Side-chain replacements in a minibinder against a phage gp6-like head-tail connector protein

The target was the phage gp6-like head-tail connector protein from Rhodoblastus acidophilus.

Target sequence: MITVIEKASGQNLTTLATVLDELDASMDDSARLDRLIASVSSTIARFCNRTFALERVVETFDLSLRTDKLVLSRWPVTEVVSVMINGDTLAPSAWKLGVDGVVYLALPYLGVVEVDYRAGYVLPDSTDRTLPADIEQAALKLINLEWSSRGRDPLLRSEIVEGIGRTDYQVGGVAMPADVASLLAPYVLPGVA

Starting minibinder sequence: HDRRIIRRLKRKLRRLERLLRRAERRAERSDDPDAEAQAPIIRYLLNQAEYYLRQFEELGDASARRQAIAFIKAVERAINAFERKFR

A model of the two together, with the target as the first chain:
């Protein structure tokens, strides 16, 4: 079980400034683009079955086996603040965060373990960003696709041009385009069993 | 029953570990930041697979079996994608 104890300021996988430049769009559209950025970011998070933004969380394990290795549910792990075993906080010398993201315990334990840690990416609204470029590229591709489809008004262009026929096209559903799904594939976590 | 399945999954994980170490070495020698970003993700998936396989082995839990298999498949897909992209 995870409890978020320090939330990220936002969850957006790109910035308005980047989107305006990418689309050659006007600040007059900023409110619509902000909503689109948020919507696309949420869609990608759901597709990948994870939260990307760097947050501080407490993860609780109920260990039925003596366990000396803890694999945390949020990744990448940037910092482990504390490890508490059955209500007692371990000294920092009793655990370490491995380069592989695993928390190694000096002794095997049973019972309730609580790990207080920071995990995720610094998002593009910060100059210290760590979000992989492929994830932002996926967001920009989806934003561009949705924004471009606004120029195709099916109702106005479904006014049947007499003598030429109808142009039918589908507004894309929730389905992820193949090129976007390919960019995101390394970052998708398996769902609940 | 379970012992045969566990041995098979352990063999598969050992093979995936070898492939992942190769991918990690290529990422280290690569001047491609995408390879350097992806290899640790695959390592995380493998760590999850190993964790759930241990839970299955020790407790016989069907949920742990399904989770172990799901993460093993995720590792396979991720390694295959890595090898295609970063020859």

All structures and binding effects described here were predicted by computation, and none was measured.

1. R54D lowered predicted affinity relative to the starting design, the first incumbent. R54, on binder helix 2, had donated a hydrogen bond to the backbone of target loop residue R66. Aspartate, which is shorter and cannot donate to a backbone carbonyl, made no lasting contact, and this probably accounted for the loss.

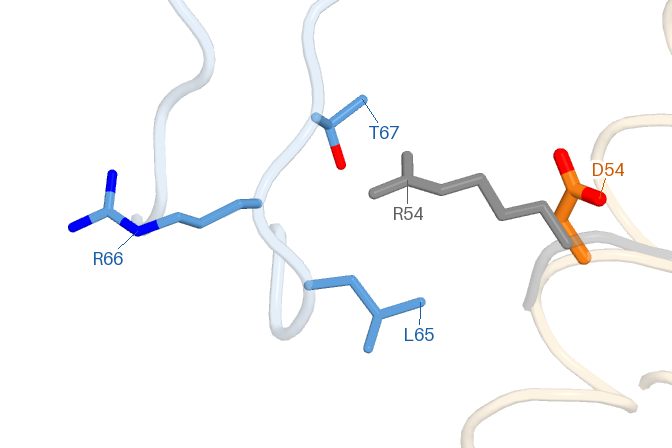
R54D beside target L65, R66 and T67, with the old side chain in gray, the new one in orange and target residues in blue. The close-ups each come from a single predicted structure, whose polar contacts are dashed; the discussion ignores those that don't recur across predictions.

2. E58K left predicted affinity essentially unchanged and was not retained. Glutamate and lysine at this helix 2 position both lay against target L65, and binder L59 added a contact with target S64. The aliphatic part of the side chain apparently mattered more than its charge.

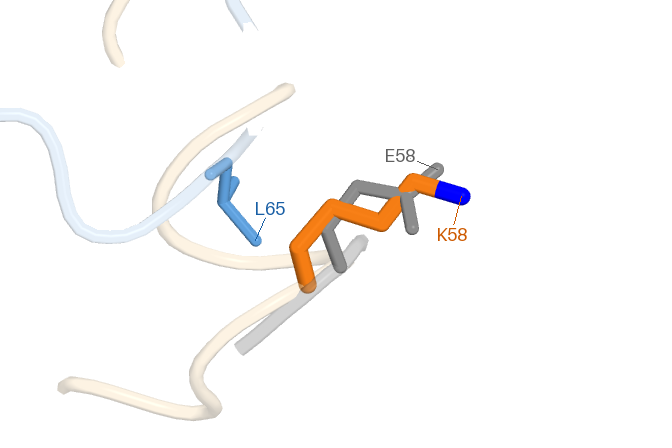
E58K with target L65.

3. R66Q, on binder helix 3, was predicted to be tolerated but did not displace the incumbent. The arginine had only grazed target A193, and glutamine found no regular partner, so there seemed to be little to lose.

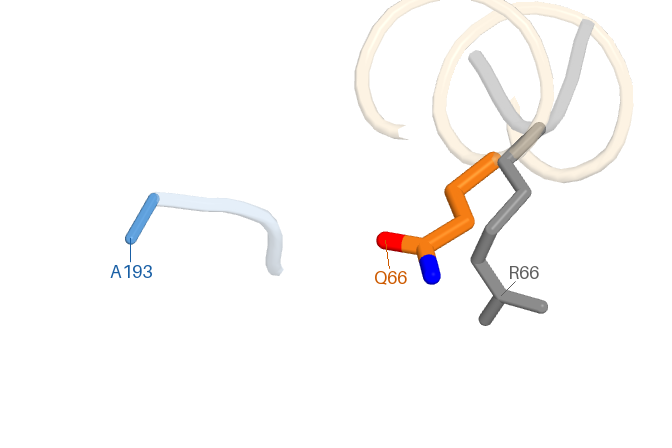
Binder replacement R66Q with target A193.

4. R43K/L59N, both on helix 2, ranked worse. Lysine kept the arginine's contact with target D100, whereas asparagine gave up the leucine's packing against target L65 and merely brushed S64. Binder Y44 also lost contact with target L189. Removing a hydrophobic partner for L65 was a plausible cause, but neither replacement was tested alone.

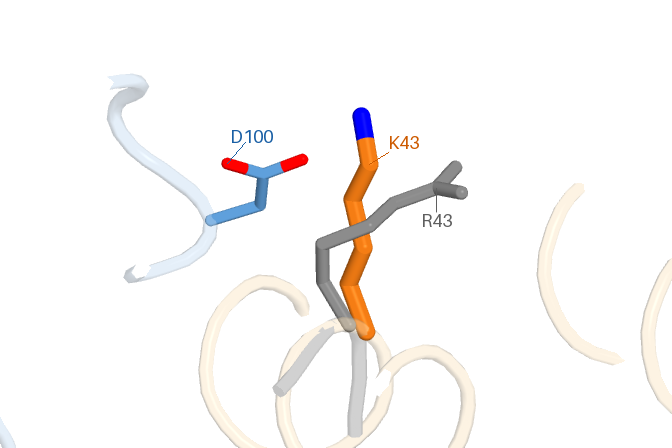
R43K with target D100.

5. L45F/A70W was predicted to be damaging. On helix 2, L45 had only skimmed target L189 and P190, while phenylalanine rested against W75 and L189. On helix 3, tryptophan kept the alanine's contact with target P190 and added L189. However, binder Y44 lost target L189 and binder A74 lost P190. The two rings may have crowded out existing packing, although their separate effects were unknown.

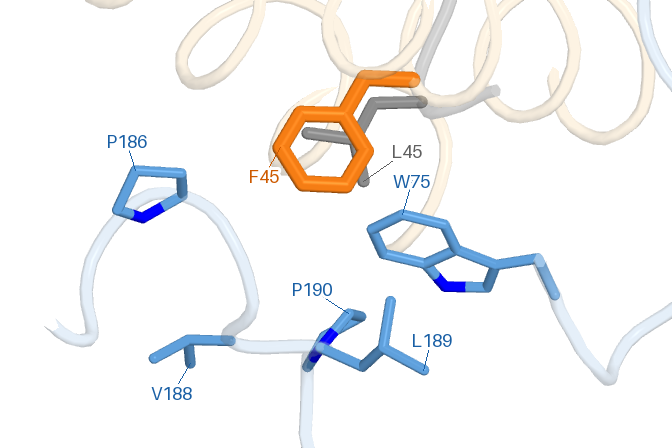
L45F with target W75, P186, V188, L189 and P190.

6. With Y44L, predicted affinity fell. This helix 2 tyrosine had hydrogen-bonded to the backbone of target L72 and S73 while lying against W75 and L189. Leucine preserved only the W75 contact, which suggested that the site needed the reach of the ring and its hydroxyl as well as hydrophobicity.

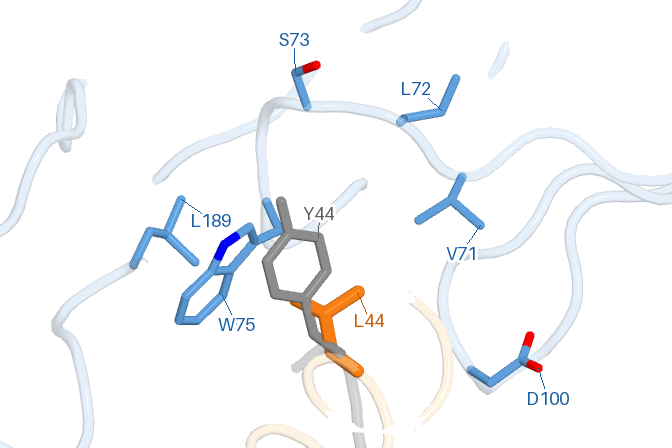
Y44L with target V71, L72, S73, W75, D100 and L189.

7. R66K ranked level with the incumbent, which stayed in place. Like glutamine before it, lysine gave up the faint contact with target A193 and formed no other. Whether charged or neutral, this binder position appeared to contribute little.

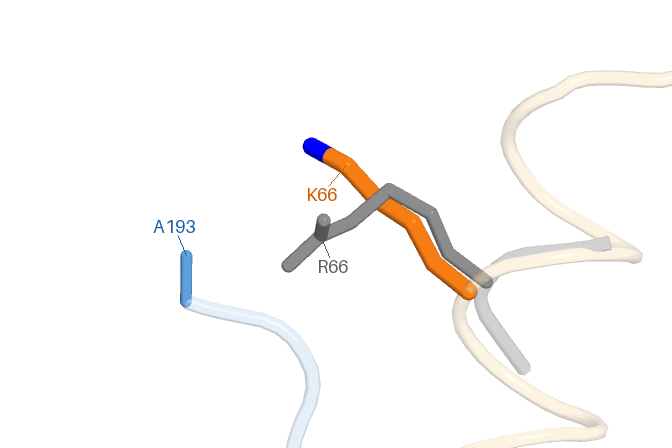
Binder replacement R66K with target A193.

8. N47S brought no appreciable change in predicted affinity and was set aside. The asparagine, on helix 2, had contacted target V71 and V102 and hydrogen-bonded to the backbone of D100. The smaller serine lost the valine contacts but still made a hydrogen bond to D100, which may have compensated.

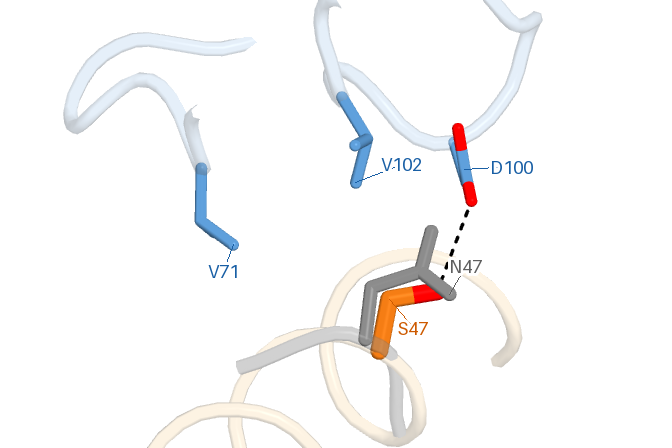
N47S with target V71, D100 and V102.

9. L45V produced a predicted loss. Leucine had been in marginal contact with target L189 and P190, and valine remained so with L189 alone. This small difference did not readily explain the outcome. The lower helix propensity of β-branched valine may have contributed.

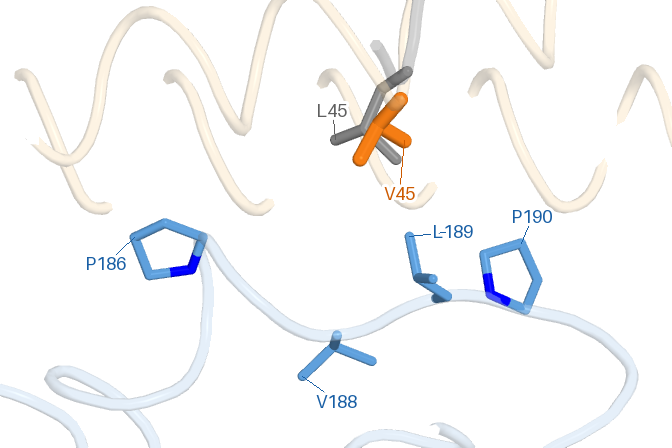
L45V with target P186, V188, L189 and P190.

10. I41F raised predicted affinity, and the variant became the incumbent. The isoleucine, on helix 2, had contacted target W75 and Y187. Phenylalanine kept both and also reached R50, P186, V188 and L189. Binder Y44 gained contact with target V71, while binder N47 lost its hydrogen bond to the D100 backbone. The broad ring probably filled this largely nonpolar site more completely.

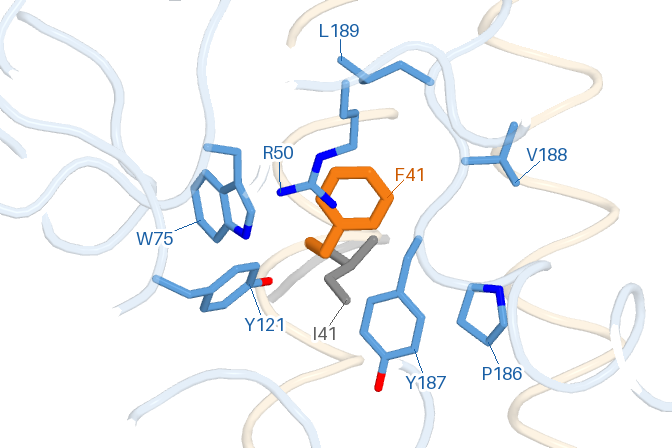
I41F with target R50, W75, Y121, P186, Y187, V188 and L189.

11. Q55R ranked worse than the new incumbent. The helix 2 glutamine had lightly touched target L65, and arginine made similarly slight contact with S64 and L65. The longer, positively charged side chain gained no firm interaction, but the contacts did not reveal why it was unfavorable.

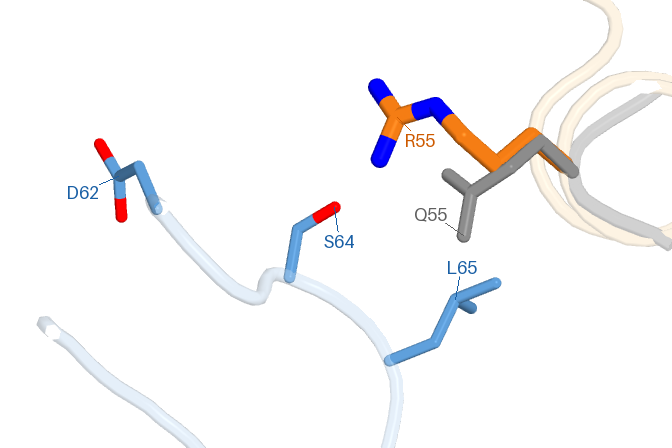
Q55R with target D62, S64 and L65.

12. D34N was predicted to be advantageous and was carried forward alongside I41F. D34, on binder helix 2, had placed its negative charge near that of target D134. Asparagine settled against D134 and hydrogen-bonded to both its side chain and its backbone. An amide of almost the same size thus appeared to turn a repulsion into an attraction.

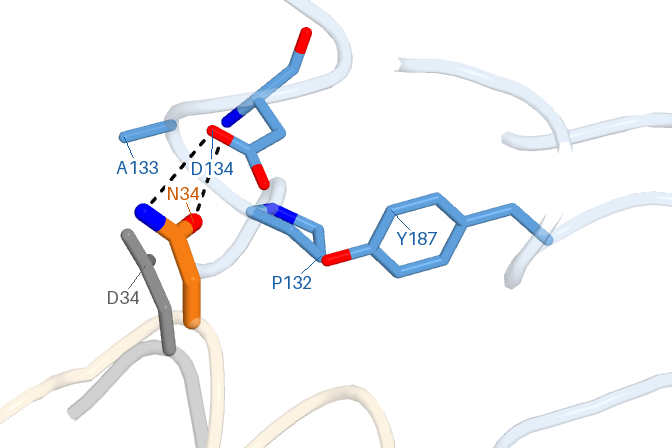
D34N with target P132, A133, D134 and Y187.

13. R77K was predicted to be neutral, and the incumbent was kept. Neither side chain at this helix 3 position engaged the target consistently, and the positive charge was conserved, so the lack of an effect was unsurprising.

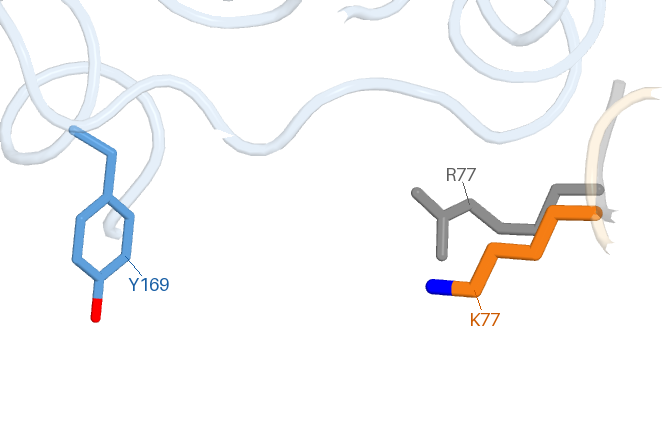
R77K with target Y169.

14. F41W was predicted to be tolerated, without improving on phenylalanine, which was retained. Tryptophan kept the contacts with target R50, W75, Y187 and L189, lost V188, and met P186 through a backbone hydrogen bond instead of packing. Elsewhere, binder F71 gained target L189 as binder Y44 lost it, and binder Q38 lost a hydrogen bond to target D134. These changes seemed to offset one another.

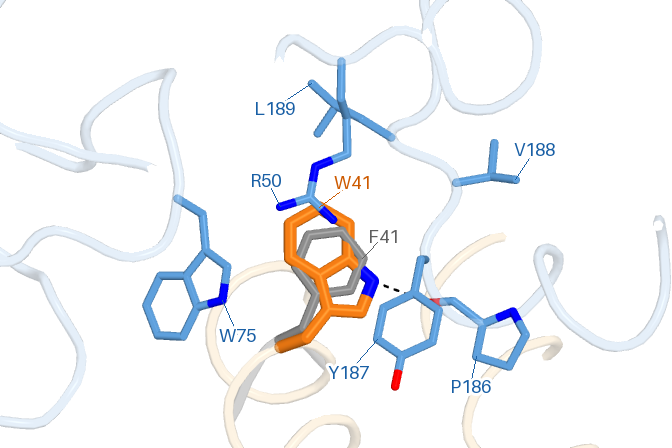
F41W with target R50, W75, P186, Y187, V188 and L189.

15. With R43A, predicted affinity decreased sharply. In the incumbent, R43 made only slight contact with target D100. Alanine made none, and binder Y44 lost target L189. The contacts alone did not explain so large an effect. Attraction between arginine and the acidic D100, which can act without close packing, may have been important.

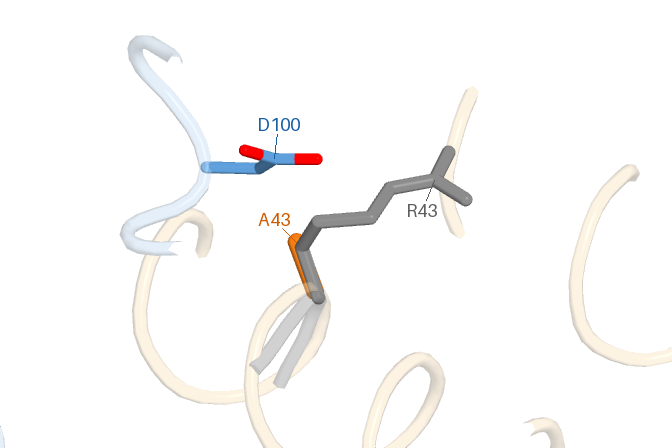
R43A with target D100.

16. A81L/K85R, both on helix 3, gave a predicted gain and joined I41F and D34N in the incumbent. Leucine extended the alanine's contact with target P186 to A185, and arginine preserved the lysine's salt bridge with target D134. Binder A70 lost contact with target P190. Added nonpolar packing and a more favorable salt bridge were both possible causes, which this variant could not distinguish.

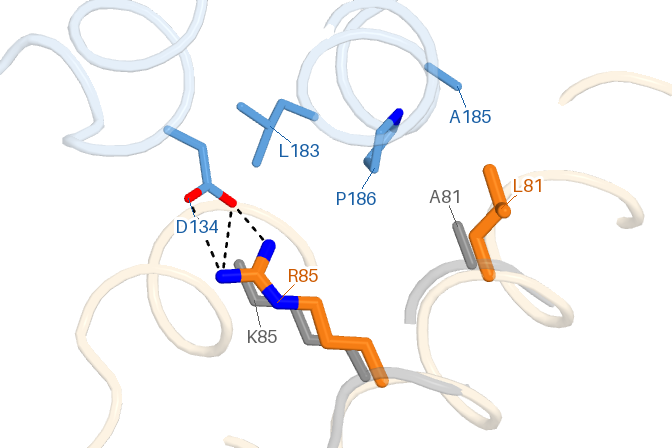
A81L/K85R with target D134, L183, A185 and P186.

17. Q55E made little difference to predicted affinity and was not adopted. Glutamate, like glutamine, sat at the fringe of target L65. Together with Q55R, this suggested that the position accepted a glutamine-sized side chain, neutral or acidic, more readily than a long basic one.

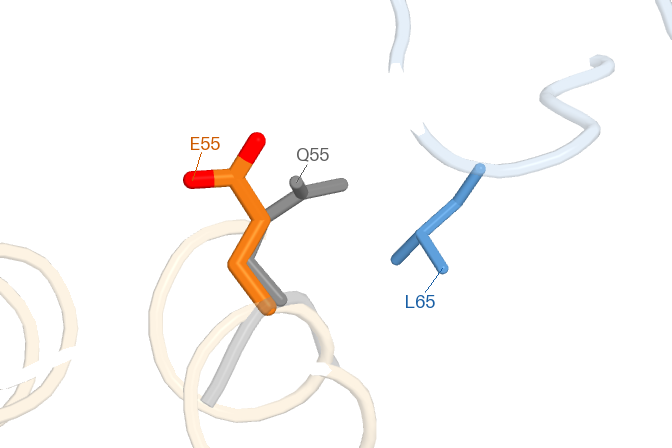
Q55E with target L65.

The best design overall was the last incumbent, D34N/I41F/A81L/K85R. It ranked far better than the starting design, and its interface was predicted with confidence.

Final minibinder sequence: HDRRIIRRLKRKLRRLERLLRRAERRAERSDDPNAEAQAPFIRYLLNQAEYYLRQFEELGDASARRQAIAFIKAVERAINLFERRFR

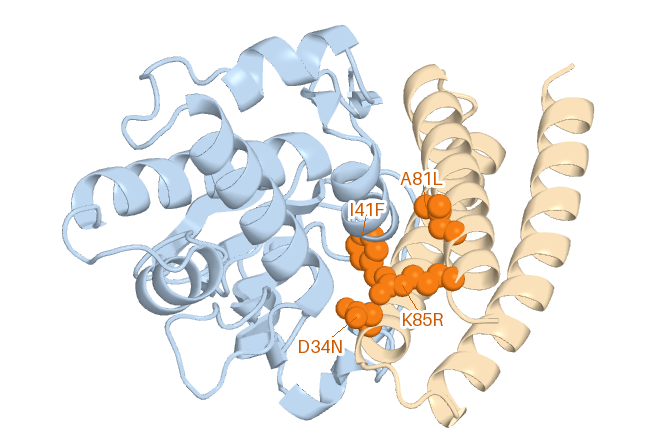
The final complex, with the target in pale blue, the binder in pale orange and side chains differing from the start as orange spheres.

Taken together, the predictions favored an interface centered on binder helix 2. Position 41 preferred an aromatic ring, phenylalanine or tryptophan, against target W75 and the P186–L189 stretch. Tyrosine at 44 combined packing on the same target tryptophan with hydrogen bonds to the L72 and S73 backbone, and binder Q48 also bonded to L72. Arginine was favored at 43, near target D100, and at 54, where it reached the backbone of target R66. Near target D134, the predictions favored a neutral amide at binder position 34, and every incumbent had a basic residue at 85. Leucine at 81, against target A185 and P186, was favored in combination with R85. Binder L59 against target L65, and binder F71 and A74 against target P190, supplied further nonpolar contact, although their individual contributions were not established.

The predictions argued against an acid at binder positions 34 or 54, alanine at 43, leucine at 44, valine at 45 and arginine at 55. They also disfavored the pairs L45F/A70W and R43K/L59N. Positions 47, 58, 66 and 77 accepted the polar replacements tried, but with no predicted benefit.